# Fitting a nanobody to the acidic helix of a DUF4936 protein

A glutamate sat between two aspartates along one face of a target helix, where both an arginine and a tryptophan of the starting nanobody reached it. The target was a DUF4936 family protein from Pseudomonadota, possibly just one domain of it, and the binder was a 126-residue VHH. All structures and outcomes here came from computation, and none was measured.

Target sequence: MVSYYIYYRVRPDLAPSAARATLGALQAALARRTGVRGRLLHRADDAATFMEIYDDVSDADRFEDALRDEVDAHRADELLVPGTSRHMERFVPCA

Starting nanobody: EVQLQASGGGLVQAGGSLRLSCAASGRTSFIQYEAWFRQAPGKEREFVTAIRWSGSRTSYTDSVKGRFTISRDNAKNTVYLEMNSLKPEDTAVYYCATDTSWQSKLSRDEDSYDYWGQGTQVTVSS

Folding the sequences together gives this model.
């Protein structure tokens, strides 16, 4: 099983509610396709820096394909500070 | 920043075998795909094989299918290329490369790969 921690900074000139609406729609679509329910957080000291969390994913390849598809469908990378990207880290249970 | 170290090359007779290794270090959590390319003297660098970080998806150029096998060991951050039934035409410098772009799909295009090793020489004698 893999847990995903995905973080990025959205353009500061966007209303935080607009970014959350797009990212919320993305996560809802992803949950419908994969059954994986995500969480969406922002840094306590920076409301423009977001973290998406997806815990205990059993089929990493299927999930990552679906996530890439939904990022594209919702044009979520257009929310980001220009020249930056989404950062993804994969964690597995300790032995 | 990802650093790649390719090793395992050498001189081998036609029909022989070699195993190449590509050890990754640095920000390896961003790796999506890893690939091997090769370049013979006076020729363009060409795609050999690629693998997804999970190990479940692979691609091979037609000339190596059935003879070469790519695999990876996530615990060691190392990708291997098992090369069997080697031919003189396989003589080249072999480069490993990684694609750390989050939106990437498995690609045979060298421009999709952002970090490269220094290469290891494989020489197959007749």
């Amino acid at each position: 099983m893999v847990s995903y921690y995905i973080y990025y900074r959205v353009r500061p000139d966007l209303a935080p509610s607009a970014a959350r609406a797009t990212l919320g729609a993305l996560q809802a679509a992803l949950a419908r396709r994969t059954g994986v329910r995500g969480r969406l957080l922002h840094r306590a000291d920076d409301a423009a820096t977001f973290m998406e969390i997806y815990d205990d994913v059993s089929d990493a390849d299927r999930f990552e394909d679906a996530l890439r598809d939904e990022v594209d469908a919702h044009r979520a990378d257009e929310l980001l500070v220009p020249g930056t990207s989404r950062h993804m880290e994969r964690f597995v249970p300790c032995a | 920043e990802v650093q790649l170290q390719a090793s395992g090359g050498g001189l081998v007779q036609a029909g022989g075998s070699l195993r190449l290794s590509c050890a990754a270090s640095g920000r390896t959590s961003f790796i999506q795909y890893e690939a091997w390319f090769r370049q013979a003297p006076g020729k363009e660098r060409e795609f050999v094989t690629a693998i997804r970080w999970s190990g479940s998806r692979t691609s091979y150029t037609d000339s190596v299918k059935g003879r070469f096998t790519i695999s990876r060991d996530n615990a060691k951050n190392t990708v291997y290329l098992e090369m069997n039934s080697l031919k003189p035409e396989d003589t080249a410098v072999y480069y490993c490369a990684t694609d750390t772009s989050w939106q990437s799909k498995l690609s045979r295009d060298e421009d999709s790969y952002d970090y490269w090793g220094q290469g290891t020489q494989v020489t197959v004698s007749s």

Residues are numbered sequentially along each chain, without an antibody numbering scheme. The glutamate was the target's E64, flanked by D61 and D65, and the binder's CDR2 faced all three. CDR3 lay against L67, R68 and V71 further along the helix, while CDR1 met the strand running from H87 to R90.

A script chose the swaps, always in the binder. Each candidate was built from and compared with the parent, meaning the best design up to that point.

## 1. K105->F

K105->F, in CDR3, outperformed the starting design in silico and became the parent. The lysine had rested against the target's R68, putting two positive side chains together. Phenylalanine kept the contact without the charge, and an aromatic ring is plausibly a better neighbor for arginine.

Elsewhere, the binder's R52 was no longer close to R68 and gained a hydrogen bond to the target backbone at D61. The binder's Q32 gained one to the backbone of M88, while its F30 left H87.

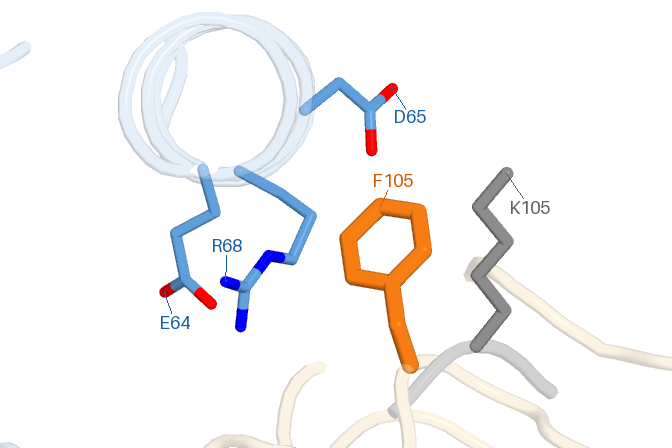
K105->F beside the target's E64, D65 and R68, with the old side chain in gray, the new one in orange and target residues in blue. In every panel, a dashed line is a polar contact in that particular model; only those that persist from model to model count as bonds in the text.

## 2. F30->I + S101->V

The pair F30->I + S101->V also outperformed its parent in silico, and both swaps were carried forward. In CDR1, F30 had been leaning on the target's E89, which isoleucine only grazed. In CDR3, serine had hardly reached the target's S85 and R86, whereas valine settled against S85.

The binder's R27 also formed a salt bridge with E89, perhaps using room the ring had vacated. Neither swap was tested alone, so the credit could not be divided.

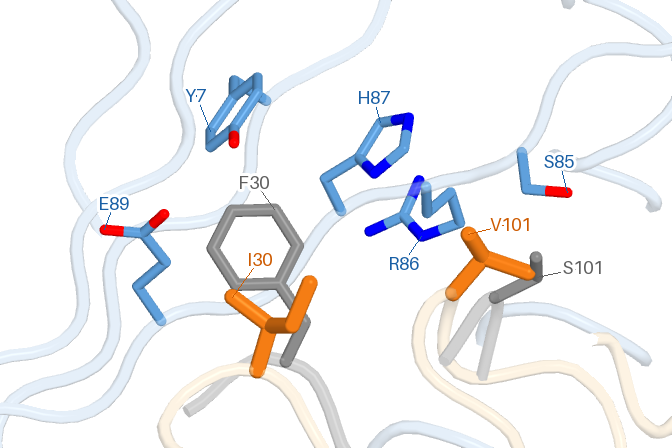
F30->I + S101->V with the target's Y7, S85, R86, H87 and E89.

## 3. Y33->A

With Y33->A, the candidate underperformed in silico and was dropped. This CDR1 tyrosine had only brushed the target's E64, and alanine made no lasting contact. The binder's R52, however, lost both its packing and its salt bridge with E64, suggesting that the tyrosine helped position other side chains.

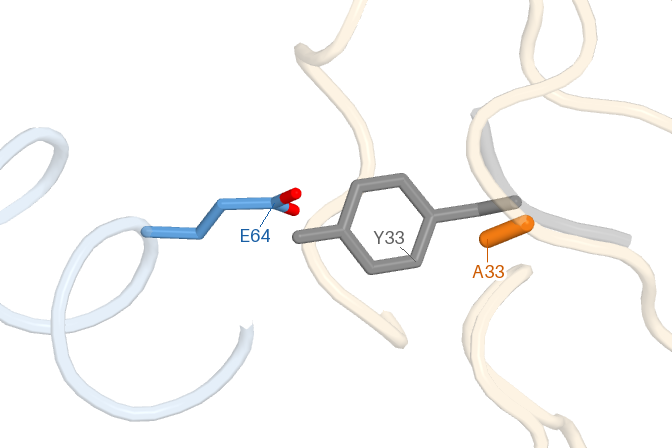
Y33->A near the target's E64.

## 4. R27->N

R27->N underperformed the parent in silico. The CDR1 arginine had paired with the target's E89, and the shorter, neutral asparagine found no regular partner. A new backbone hydrogen bond from the binder's S29 to the target's R90 apparently did not make up the difference.

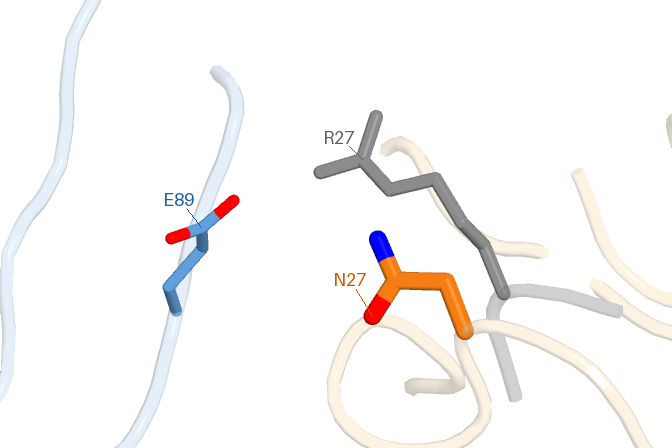
R27->N near the target's E89.

## 5. Q32->F + V101->E

Together, Q32->F + V101->E underperformed in silico, so neither was kept. The binder's Q32 had hydrogen-bonded to the target's R90 and to the backbone of M88. Phenylalanine lay against both residues, but its side chain could supply neither bond. At binder position 101, glutamate gave up most of valine's contact with S85.

The binder's R27 and Y33 gained hydrogen bonds, but its R52 ended up near the target's positive R68 again. Either swap, or both, could have caused the decline.

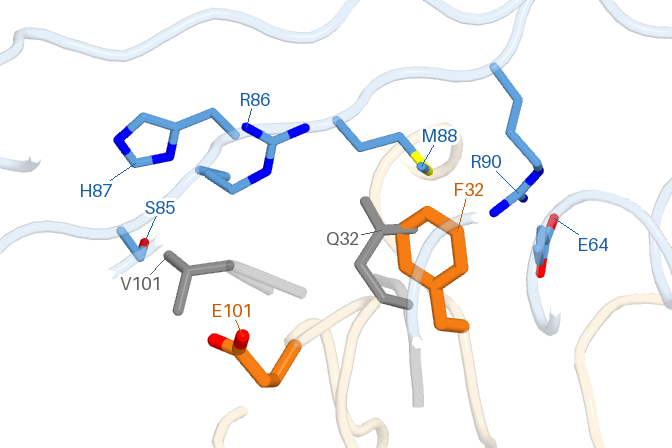
Q32->F + V101->E with the target's E64, S85, R86, H87, M88 and R90.

## 6. Y33->L

Y33->L underperformed by a wide margin in silico. The model could not place this binder on the target with confidence, leaving no new contacts to compare with tyrosine's faint touch on E64. Leucine is larger than alanine yet fared worse, so bulk alone did not seem to be what the position needed.

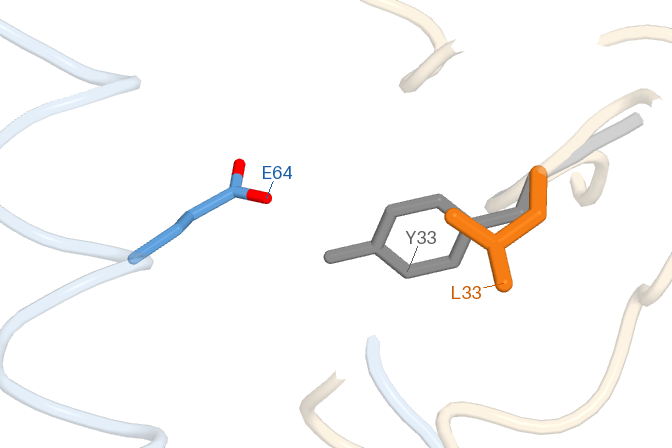
Y33->L and the target's E64.

## 7. S54->T

The CDR2 swap S54->T outperformed the parent in silico and took its place. Serine had hydrogen-bonded to the target's D61. Threonine kept that bond and also nestled against the aspartate, probably thanks to its extra methyl group. Further away, the binder's W102 gained a hydrogen bond to E64, and the backbone of its S29 gained one to R90.

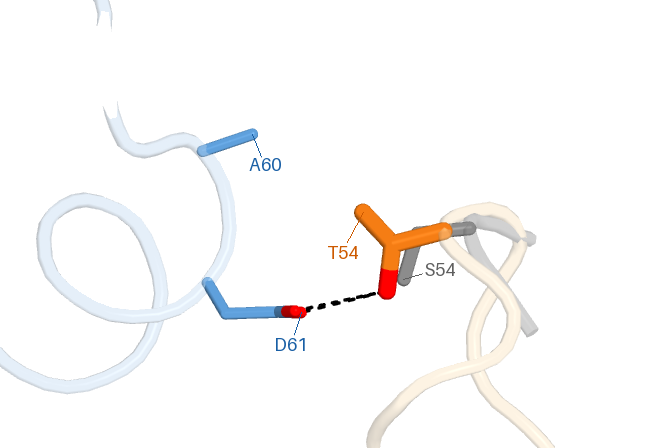
S54->T beside the target's A60 and D61.

## 8. I31->Q

In silico, I31->Q underperformed badly. This CDR1 residue bonded to the target's R90 through its backbone, and glutamine did the same. The losses appeared in CDR3, where V101 left the target's S85 and W102 lost its bond to E64. Isoleucine may have supported the binder's loops from within, though the contacts did not establish that.

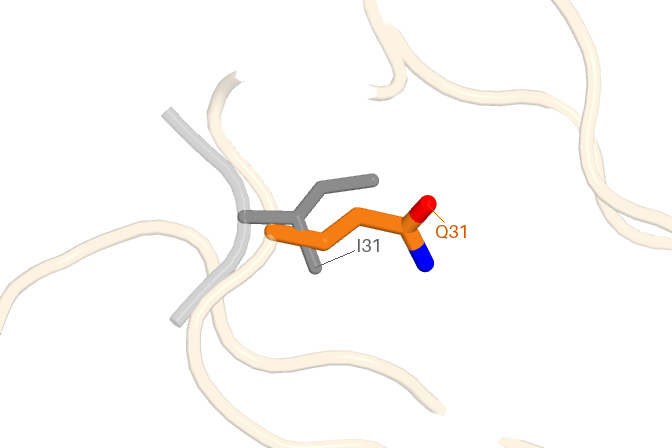
I31->Q, with no target residue close enough to be drawn.

## 9. T54->G

T54->G heavily underperformed the parent in silico. Glycine had no side chain to bond to or lean on the target's D61, and the binder docked in a different position. Its R52 lost the salt bridges to D61 and E64, although its S29 gained contacts with E89 and R90.

Threonine thus came out ahead of both serine and glycine, consistent with a hydroxyl anchoring CDR2 and a methyl improving the fit.

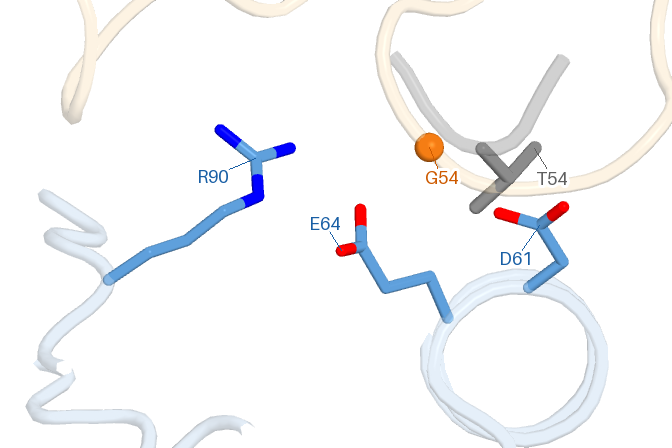
T54->G with the target's D61, E64 and R90, with the old binder superimposed on the new pose.

## 10. R57->N

The candidate carrying R57->N underperformed in silico. In CDR2, arginine had stretched along the target's D61 to form a salt bridge with D65. Asparagine, lacking both the reach and the charge, held on to neither. CDR1 picked up contacts with E89, but these apparently could not replace the grip on the acidic helix.

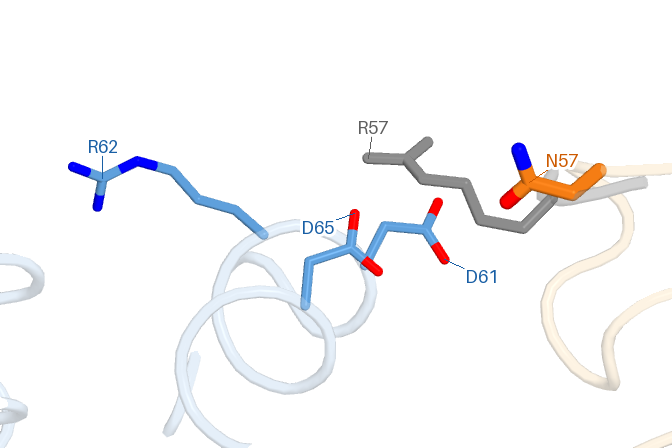
R57->N with the target's D61, R62 and D65.

## 11. S29->R

S29->R, in CDR1, underperformed sharply in silico. The backbone hydrogen bond to the target's R90 survived, while the binder's S56 lost its bond to D61 and its W102 lost the one to E64. An added positive charge near R90 may have been unfavorable, but the contacts showed no direct clash.

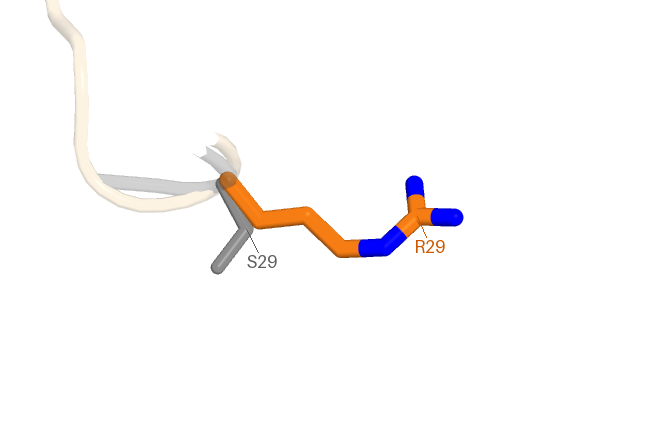
S29->R, with no target residue near enough to appear.

## 12. Y33->T

Y33->T was another candidate that greatly underperformed in silico. Threonine lost tyrosine's light touch on the target's E64, a change too small to explain the result. With alanine, leucine and threonine all falling short, the likeliest reading was that the aromatic side chain helped shape the binder's own surface.

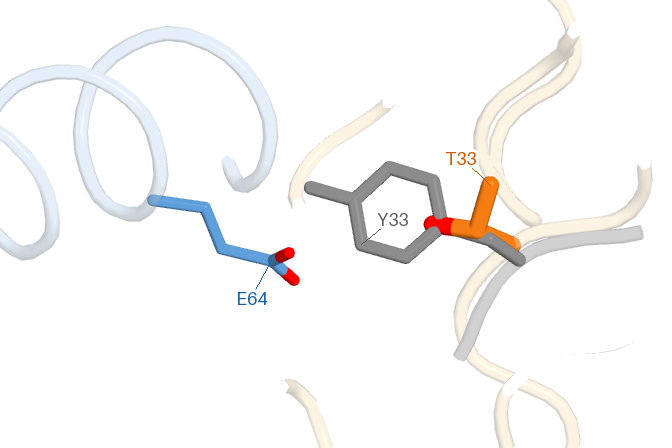
Y33->T near the target's E64.

## 13. R27->N + S29->K

Combining R27->N + S29->K gave a design that underperformed severely in silico. The binder's salt bridge to E89 disappeared, while lysine kept the backbone bond to R90 and the binder's Q103 gained a bond to S85. The drop exceeded that of R27->N alone, hinting again that positive charge suited position 29 poorly, although that earlier candidate had a different parent.

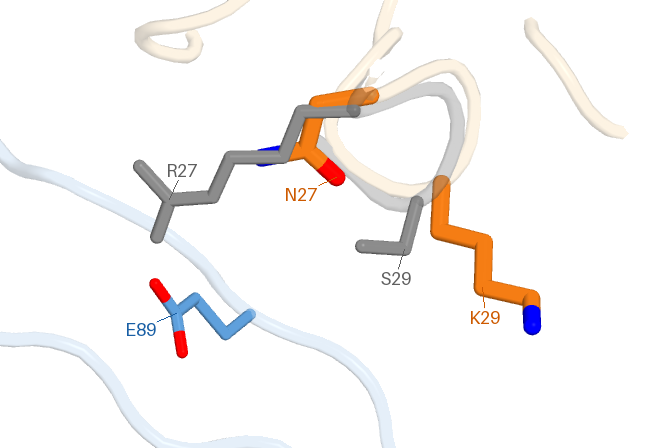
R27->N + S29->K with the target's E89.

## 14. S29->F

S29->F performed about level with the parent in silico and was not adopted. Phenylalanine only skimmed the target's R90, and the backbone bond there was lost, as were the binder's R27 bridge to E89 and its S56 bond to D61. The contacts did not explain why this cost so little. Tolerance of a large neutral ring did suggest that charge, more than size, had hurt the arginine and lysine variants.

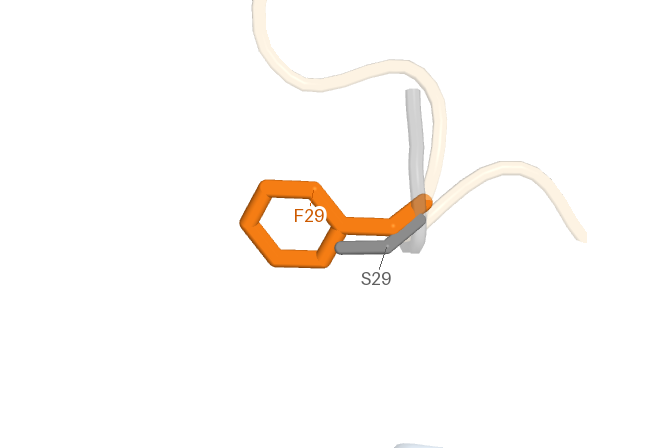
S29->F, with no target residue within drawing range.

## 15. R27->M

With R27->M, the design underperformed the parent substantially in silico. Methionine is long and flexible but uncharged, and it made only glancing contact with the target's E89. The binder's W102 also lost its bond to E64.

Both neutral replacements therefore pointed to a preference for arginine. The salt bridge may not have been the whole reason, since S29->F had lost it without a clear penalty.

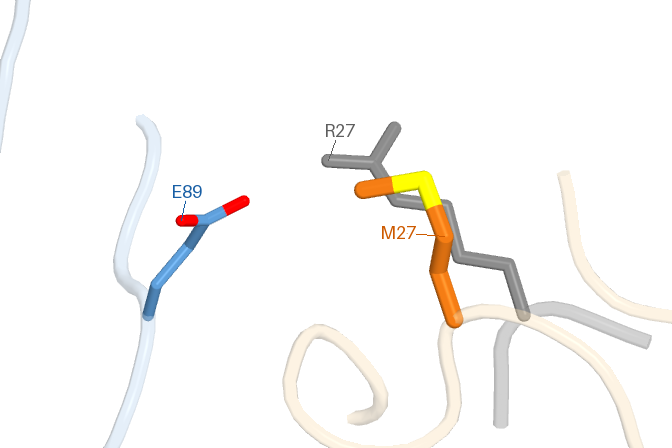
R27->M near the target's E89.

## 16. R52->D + W102->F

R52->D + W102->F underperformed drastically in silico, and no reliable docked arrangement emerged. The binder's R52 had formed salt bridges with the target's D61, E64 and D65, so aspartate would put a negative charge into an acidic patch. Its W102 had covered L67, R68, V71 and M88 while hydrogen-bonding to E64, and phenylalanine is smaller and lacks the ring NH. Both losses were chemically plausible causes, but this pair could not separate them.

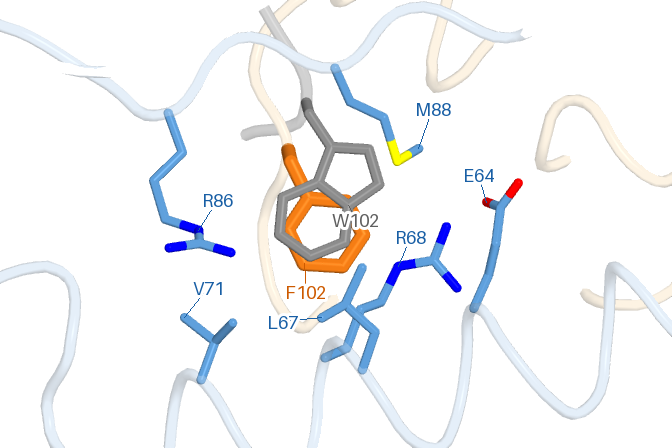
The W102->F swap with the target's E64, L67, R68, V71, R86 and M88.

## The resulting design

The best design was candidate 7, carrying F30->I + S54->T + S101->V + K105->F. It far outperformed the starting nanobody in silico, and its interface was predicted with confidence.

Final sequence: EVQLQASGGGLVQAGGSLRLSCAASGRTSIIQYEAWFRQAPGKEREFVTAIRWTGSRTSYTDSVKGRFTISRDNAKNTVYLEMNSLKPEDTAVYYCATDTVWQSFLSRDEDSYDYWGQGTQVTVSS

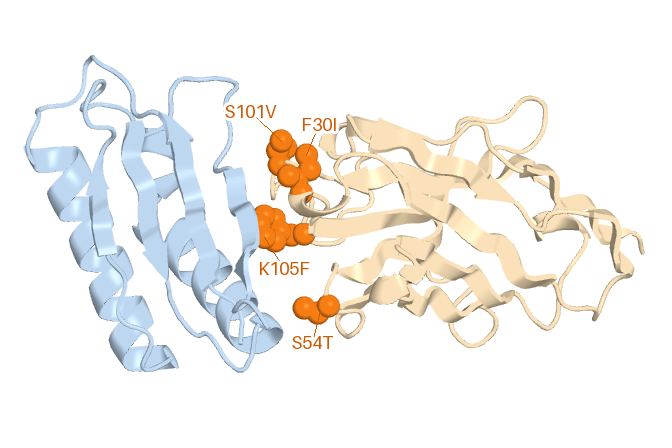
The whole final complex, with the target in pale blue, the binder in pale orange and side chains that differ from the start as orange spheres.

## What this target wants from a binder

At the target's acidic D61, E64 and D65, the predictions favored positive charge and hydrogen-bond donors. Binder arginines at 52 and 57 supplied the charge, supported by W53, S56 and a snug threonine at 54. Further along, they favored uncharged, largely hydrophobic side chains from CDR3: W102 over L67, V71 and M88, phenylalanine at 105 against R68, and V101 beside S85. The evidence for R52, V101 and W102 came from contacts and paired swaps only.

Along the target's strand, the favored designs had arginine at binder position 27 facing E89, with Q32 and the CDR1 backbone bonding to R90. The binder's I31 and Y33 were worth keeping even though their side chains had little contact with the target.

The predictions argued against positive side chains at binder positions 29 and 105, near the target's own arginines, and against neutralizing R27 or R57, putting glycine at 54, or replacing the ring at 33 with a non-aromatic side chain.